User: A glutamate on one loop of my target, a Lactobacillus protein kinase domain-containing protein, is surrounded by residues of a 68-residue minibinder. How do the two proteins fit together?

Target: MNREGYSFIPKYINAFWVNNSLFLEESYIPGKTLDEIIRNDLKERKQVMSNFKNILLIIHKLHKFDDYIIHDISPANIIFYNKRFYLIDFESFSKSEVKVSTLYGTRGFFDNDYDMNDQTIDYFALARVYYFLRNAKEYRQLSEKRQSFQLTDSEIQKNLWFKKCMNHSYKNDEDWLVDYEKYVGIKQ

Starting binder: MRTRVVPLDPERAARSGKDPAEVARLAARLAAAPVDEEPPEVDELVAYVPERGYQLVRVRGRVVRVPL

The two are predicted to dock like this:
Amino acid sequence: MNREGYSFIPKYINAFWVNNSLFLEESYIPGKTLDEIIRNDLKERKQVMSNFKNILLIIHKLHKFDDYIIHDISPANIIFYNKRFYLIDFESFSKSEVKVSTLYGTRGFFDNDYDMNDQTIDYFALARVYYFLRNAKEYRQLSEKRQSFQLTDSEIQKNLWFKKCMNHSYKNDEDWLVDYEKYVGIKQ
Amino acid sequence: MRTRVVPLDPERAARSGKDPAEVARLAARLAAAPVDEEPPEVDELVAYVPERGYQLVRVRGRVVRVPL
Repeated sequence: MNREGYSFIPKYINAFWVNNSLFLEESYIPGKTLDEIIRNDLKERKQVMSNFKNILLIIHKLHKFDDYIIHDISPANIIFYNKRFYLIDFESFSKSEVKVSTLYGTRGFFDNDYDMNDQTIDYFALARVYYFLRNAKEYRQLSEKRQSFQLTDSEIQKNLWFKKCMNHSYKNDEDWLVDYEKYVGIKQ
Repeated sequence: MRTRVVPLDPERAARSGKDPAEVARLAARLAAAPVDEEPPEVDELVAYVPERGYQLVRVRGRVVRVPL
């Protein structure tokens, strides 16, 4: 089942108006968001970490789809079900021409100090997902802080893949994927 | 099959330069996108050649080239 379209996207069923509001009908994806998994489920969190490369591959496919920036990659927008990931929110997809002053993201996953609109925004966001999967206590503290928060895990912060994501240094998905395998994935 | 119905927020869509109808069309386009071939189930990584954009993996006893 599901050999049409990207397997990580819910099936499109319909779009319809009720009065002045437009609604999207799509297939329901069972499972948990990464938000729920990080907050509550240590065992499933390990399964997410073991399959994490597949999120990078999803992002790569979406970046090649009409050059979009996903822009709001966050734990609440990713579902994990049966060892697979699904992306469930498309309103944030943007093109590089959109002015930075109109853009937004999820706290903890959006770099307020970065003033360009490009695909490195997605590398930053996913690196933060990677971080909080391994630092669930800090993730739970995000909602409690009114100002900035601090990352304290020095091992992850030394990781070259993570550092380049945080610094918006990657120029393309290929170098980003290569470094993930070299500095994160291979150390199994 | 279970479904879910999601309201499309005009204010959220506008922040990314779209109206709700454009979001619905994007959802339809993504759901209809040509399917890339899934990576094969891998027995082992044989060689990693990122400078040429591929890796060699063993699948069912054969070594195959897989694009990165």

Reply: That is target Glu91, met by the binder's first helix and nearby residues. The binder's first strand pairs with target Leu22 through Tyr28, and its second helix covers target Tyr12, Phe90 and Phe93. Every structure and binding outcome here is predicted, not measured. Each design mutates the parent, meaning the best binder so far.

User: Binder Pro20 rests on target Leu22. Would Pro20 to Thr change binding?

Reply: No, predicted binding is essentially the same, so the parent stays. Threonine still touches target Leu22, apparently doing the same job.

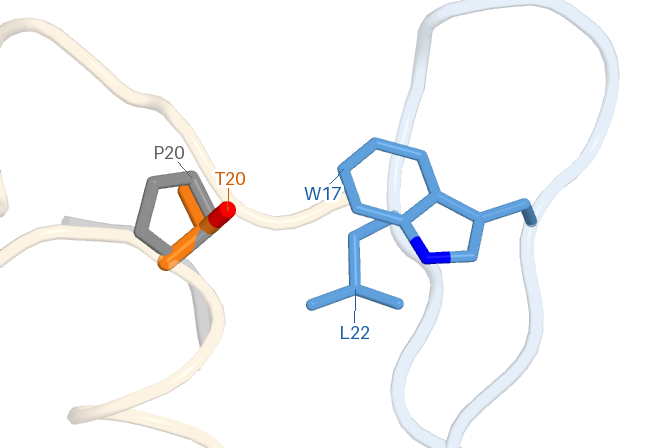
Pro20 to Thr beside target Trp17 and Leu22, with the old side chain gray, the new one orange and target residues blue. These views use one predicted model apiece and draw its polar contacts as dashes; the text goes by what most predictions agree on, which may be fewer bonds.

User: Arg12 forms salt bridges with target Asp89 and Glu91, and Ala27 touches target Leu24 and Phe90. What would you expect from Arg12 to Tyr with Ala27 to Leu?

Reply: Expect far weaker binding, with no reliable placement of the binder. Tyrosine lacks the charge that suits this acidic patch, and leucine may crowd the second helix. Either could be responsible.

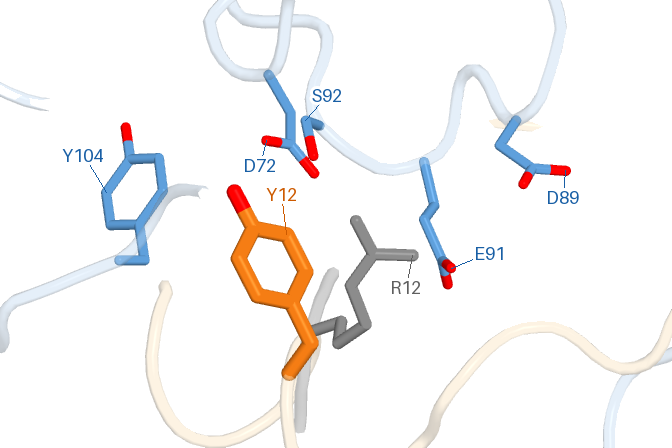
Arg12 to Tyr near target Asp72, Asp89 and Glu91.

User: Arg2 pairs backbones with target Tyr28, while Arg15 hydrogen-bonds to target Thr102 and lies against target Tyr104. I'm curious whether Arg2 to Leu with Arg15 to Phe holds the target more firmly.

Reply: No, far less firmly, by prediction. No convincing complex emerges, and this design alone cannot separate the two mutations.

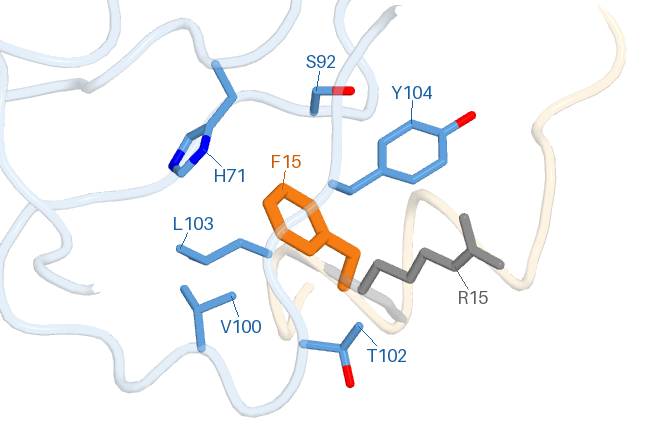
Arg15 to Phe near target Val100, Thr102 and Tyr104.

User: Leu8 sits against target Leu22 and Leu24, and Arg29 touches target Phe65 and pairs with target Asp66. Would Leu8 to Ala with Arg29 to Gly bind any differently?

Reply: Yes, far more weakly in the prediction, which leaves the binder's position uncertain. Alanine may remove useful hydrophobic packing, while glycine gives up a salt bridge and could loosen the helix.

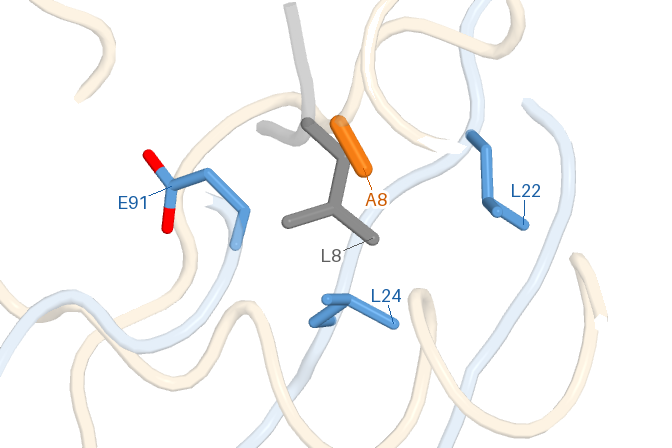
Leu8 to Ala near target Leu22, Leu24 and Glu91.

User: Asp36, in a binder loop, only grazes target Lys61. What should I expect from Asp36 to Val?

Reply: Expect much weaker binding, with no dependable docking. So faint a contact doesn't explain the loss; aspartate may help shape the loop.

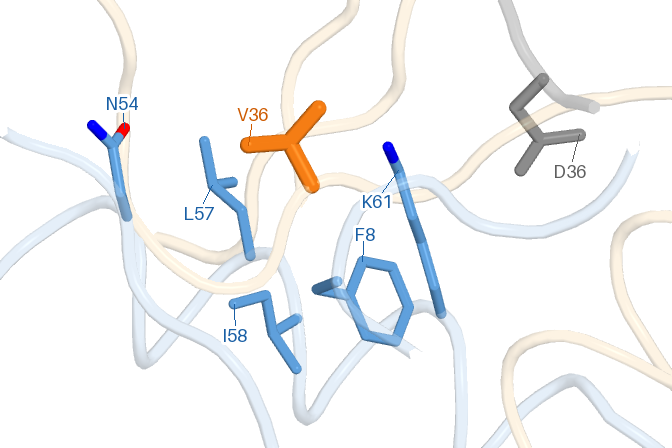
Asp36 to Val, laid onto the parent's pose, near target Leu57, Ile58 and Lys61.

User: Thr3 touches target Ile13 and hydrogen-bonds to target Glu25. Does Thr3 to Asp give a firmer hold?

Reply: No, the predicted hold is far weaker, and the binder finds no clear seat. Aspartate probably repels target Glu25, and it suits a strand less well than threonine does.

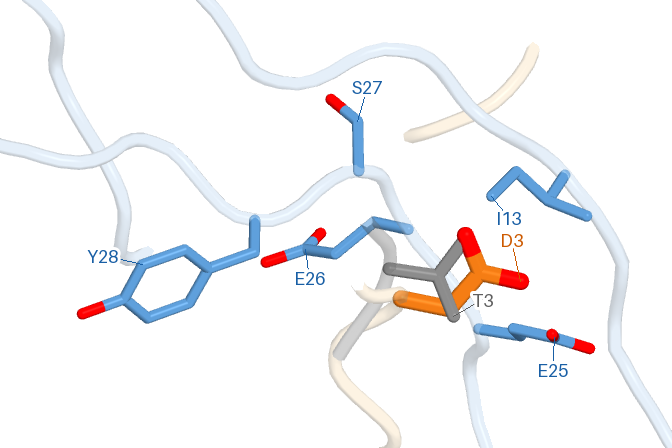
Thr3 to Asp near target Ile13, Glu25 and Glu26.

User: Back at Asp36 and its faint contact with target Lys61, would Asp36 to Leu bind differently from the parent?

Reply: Yes, predicted binding is far weaker, again without a trustworthy arrangement. Both hydrophobic replacements fare badly, suggesting that this loop needs aspartate's charge or polarity.

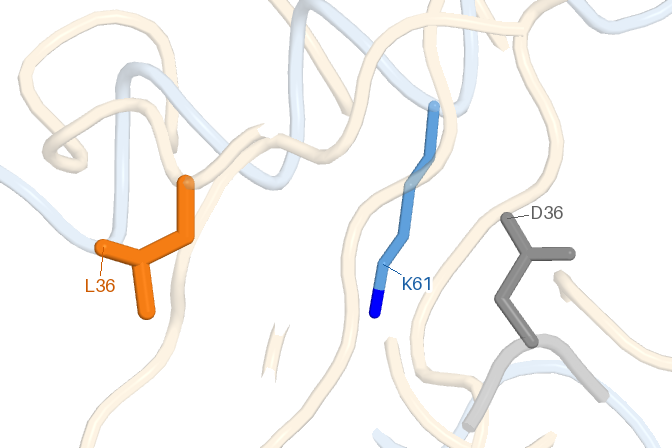
Asp36 to Leu, laid onto the parent's pose, near target Lys61.

User: Arg4 forms a salt bridge with target Glu26, and Ser16 hydrogen-bonds to the backbone of target Glu91 and Phe93. What would you expect from Arg4 to Tyr with Ser16 to Leu?

Reply: Expect far weaker binding and no well-defined complex. Leucine may be too bulky so near the target backbone, though losing arginine's charge could also matter.

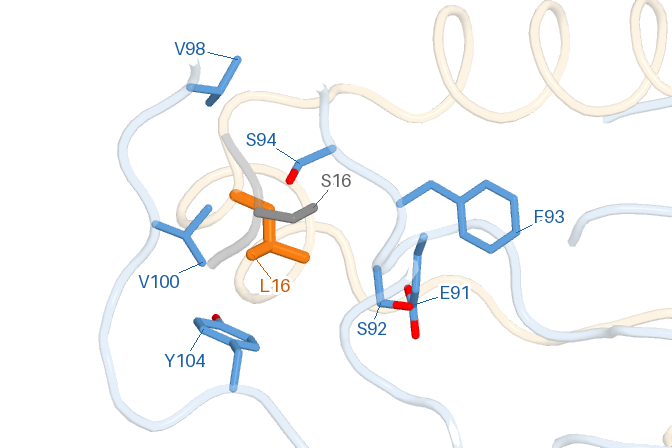
Ser16 to Leu near target Glu91, Ser92 and Phe93.

User: I'm curious whether Arg15 to Phe alone, at the contact with target Thr102 and Tyr104, binds more firmly.

Reply: No, far less firmly, as modelled. Phenylalanine only skims target Val100, Thr102 and Tyr104, so the lost packing and hydrogen bond probably matter. This mutation could account for the earlier paired loss without any help from Arg2 to Leu.

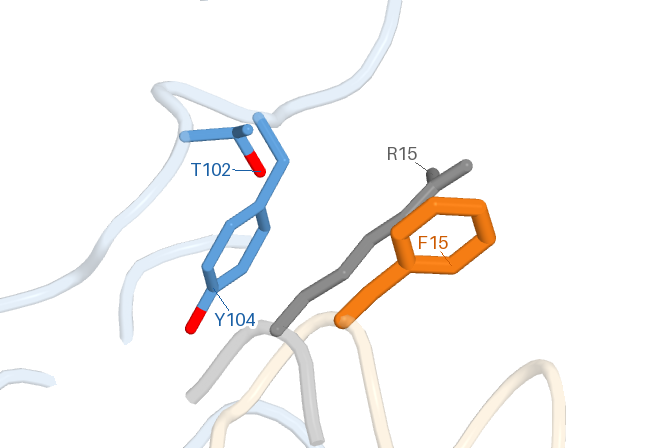
Arg15 to Phe beside target Thr102 and Tyr104.

User: Ser16 touches target Ser92 besides bonding to the neighboring backbone. Would Ser16 to Ala change binding?

Reply: Yes, predicted binding is stronger, and this design becomes the parent. Alanine gives up the hydrogen bonds but stays against target Ser92, while binder Val23 gains contact with target Phe90. A small, helix-favoring residue seems more useful here than the hydroxyl.

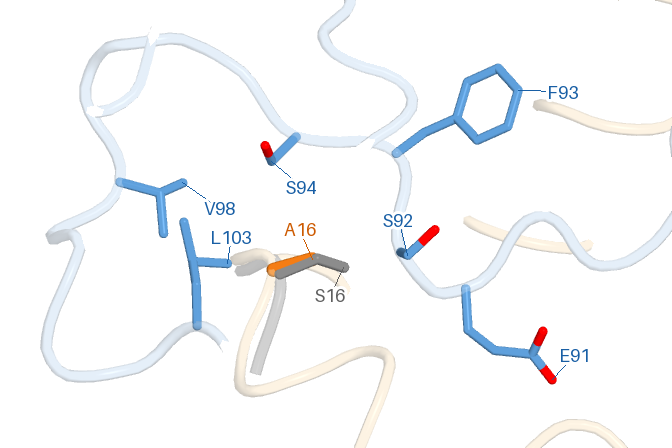
Ser16 to Ala near target Glu91, Ser92 and Phe93.

User: Val42, in a binder loop, has no lasting contact with the target. What should I expect from Val42 to Ala?

Reply: Expect much weaker binding. Alanine makes no steady contact either, but the binder shifts, parting its Val23 from target Phe90 and its Leu30 from target Phe93. Valine may support the binder's own fold.

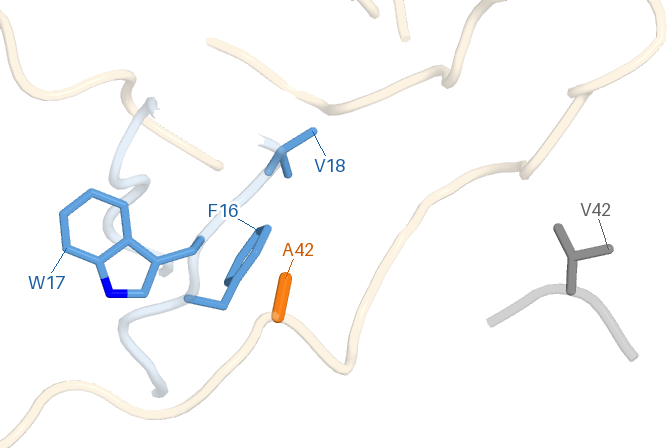
Val42 to Ala, with the parent laid onto the new pose, near target Phe16, Trp17 and Val18.

User: Arg2 lies along target Tyr28, and Ala28 touches target Tyr12. Does Arg2 to Ala with Ala28 to Met tighten the hold?

Reply: No, the computed hold is weaker. Both positions keep their contacts, although binder Met1 loses target Ile13. The contacts don't reveal which mutation is responsible.

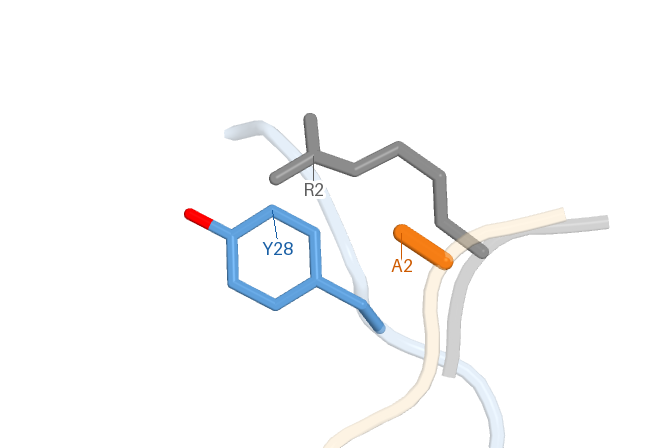
Arg2 to Ala beside target Tyr28.

User: In this parent, Arg12 forms salt bridges with target Asp72, Asp89 and Glu91, and Lys18 bonds to the backbone of target Glu91 and Phe93. Would Arg12 to His with Lys18 to Ile bind differently?

Reply: Yes, far more weakly by prediction, with no credible docking. Removing positive charge beside the acidic patch is a likely cause, though neither mutation is tested alone.

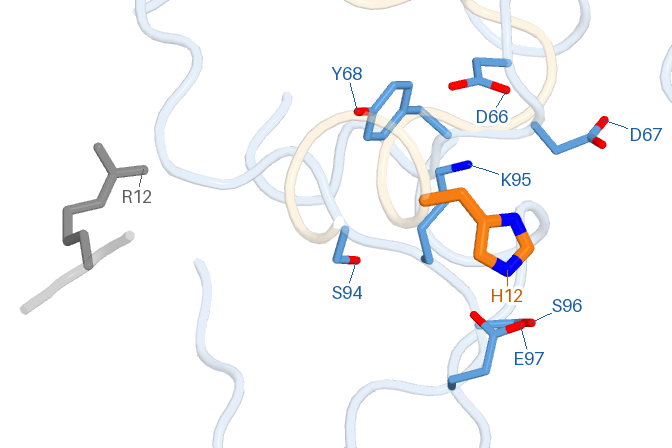
Arg12 to His, laid onto the parent's pose, with target Asp66, Tyr68 and Lys95.

User: Ala24, on the second helix, scarcely reaches target Tyr12, Ala15 and Leu22. What would you expect from Ala24 to Val?

Reply: Expect weaker binding. Valine now presses against those residues, but binder Arg12 loses its packing against target Glu91. Perhaps the extra bulk strains the fit elsewhere.

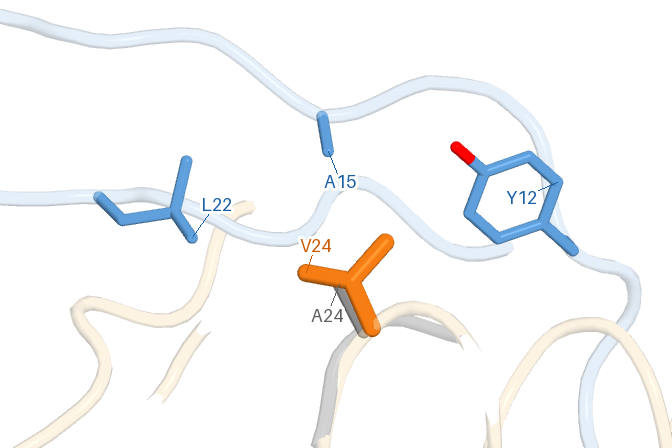
Ala24 to Val near target Tyr12, Ala15 and Leu22.

User: Val6 pairs backbones with target Leu24, and Pro20 touches target Leu22. I'm curious whether Val6 to Trp with Pro20 to Val binds more firmly.

Reply: No, about as firmly in the prediction, so the parent stays. Tryptophan adds packing against target Leu24 and Glu26, and valine reaches target Trp17, but binder Arg4 loses its salt bridge to target Glu26. The gains and loss may cancel.

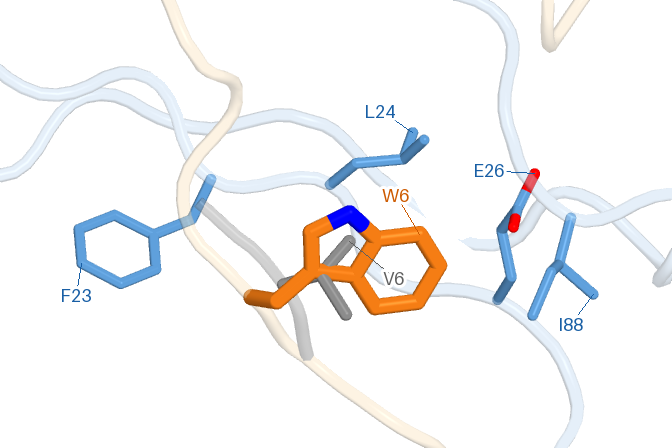
Val6 to Trp near target Phe23, Leu24 and Glu26.

User: Would Pro20 to Thr, at that same contact with target Leu22, make a difference now that the parent carries Ala16?

Reply: No, predicted binding is essentially unchanged, and proline stays. Threonine keeps the contact, so this position seems tolerant.

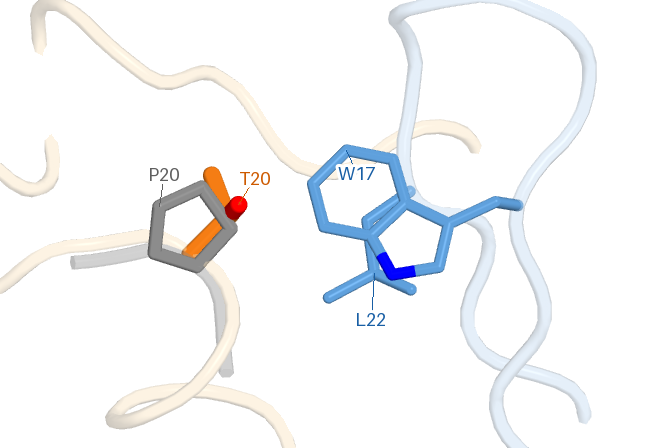
Pro20 to Thr beside target Trp17 and Leu22.

User: Ala24 lightly brushes target Tyr12, Ala15 and Leu22, and Ala32 hardly meets target Gly5. What should I expect from Ala24 to Val with Ala32 to Gly?

Reply: Expect far stronger binding, making this the parent. Valine fills out those light contacts, while glycine only skirts target Arg3, Glu4 and Gly5. The binder shifts, bringing its Ala33 onto target Tyr12 and its Pro39 onto target Ala15 and Leu22, while its Arg29 and Leu30 leave target Phe65. Since Ala24 to Val alone weakens predicted binding, glycine makes the difference here, perhaps by letting the loop bend to accommodate valine. Glycine without valine is untested.

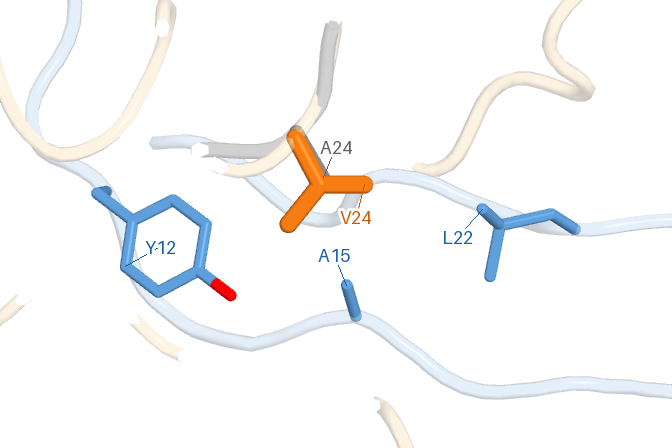
Ala24 to Val near target Tyr12, Ala15 and Leu22.

User: Thr3 hydrogen-bonds to target Glu25, and Ala13 rests against target Glu91. Does Thr3 to Val with Ala13 to Arg hold the target more firmly?

Reply: No, less firmly, as computed. Valine touches target Ile13 and Glu25 but lacks the hydrogen bond. The new arginine hardly reaches target Glu91, and binder Arg12 and Lys18 stop packing against that glutamate. Either mutation could explain the decline.

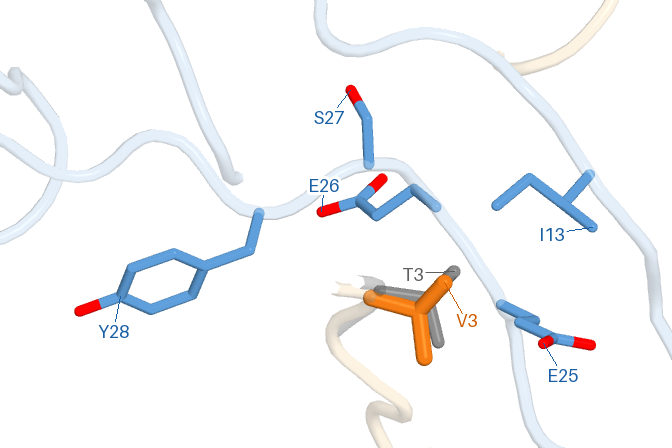
Thr3 to Val near target Ile13, Glu25 and Glu26.

User: Which design comes out best overall?

Reply: The one carrying Ser16 to Ala, Ala24 to Val and Ala32 to Gly. It is predicted to bind far more strongly than the starting binder, with a confidently modelled interface.

Its sequence: MRTRVVPLDPERAARAGKDPAEVVRLAARLAGAPVDEEPPEVDELVAYVPERGYQLVRVRGRVVRVPL

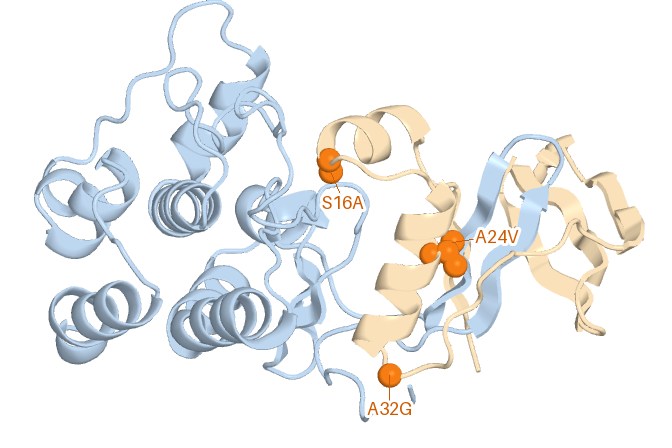
The whole final complex, with the target pale blue, the binder pale orange and side chains that differ from the start as orange spheres.

User: What does this target want from a binder?

Reply: The predictions favor a strand paired with target Leu22 through Tyr28, with binder Thr3 offering a hydroxyl to target Glu25 and binder Leu8 supplying hydrophobic packing. Around target Glu91, they favor positive side chains at binder Arg12 and Lys18, though that evidence comes from paired mutations. Single mutations support binder Arg15 against target Tyr104 and a small binder Ala16 against target Ser92.

Along the second helix, they favor nonpolar side chains facing target Tyr12, Leu22, Phe90 and Phe93, with binder Val24 accompanied by a flexible Gly32. In the final pose, binder Asp36 hydrogen-bonds to target Tyr12, and binder Val42, Val59, Val64 and Val66 gather around target Phe16.

In the binder, the predictions argue against aspartate at position 3, phenylalanine at 15, hydrophobic replacements for Asp36 and shrinking Val42, and possibly against bulk at 16. Position 20 tolerates modest changes but shows no predicted gain from them.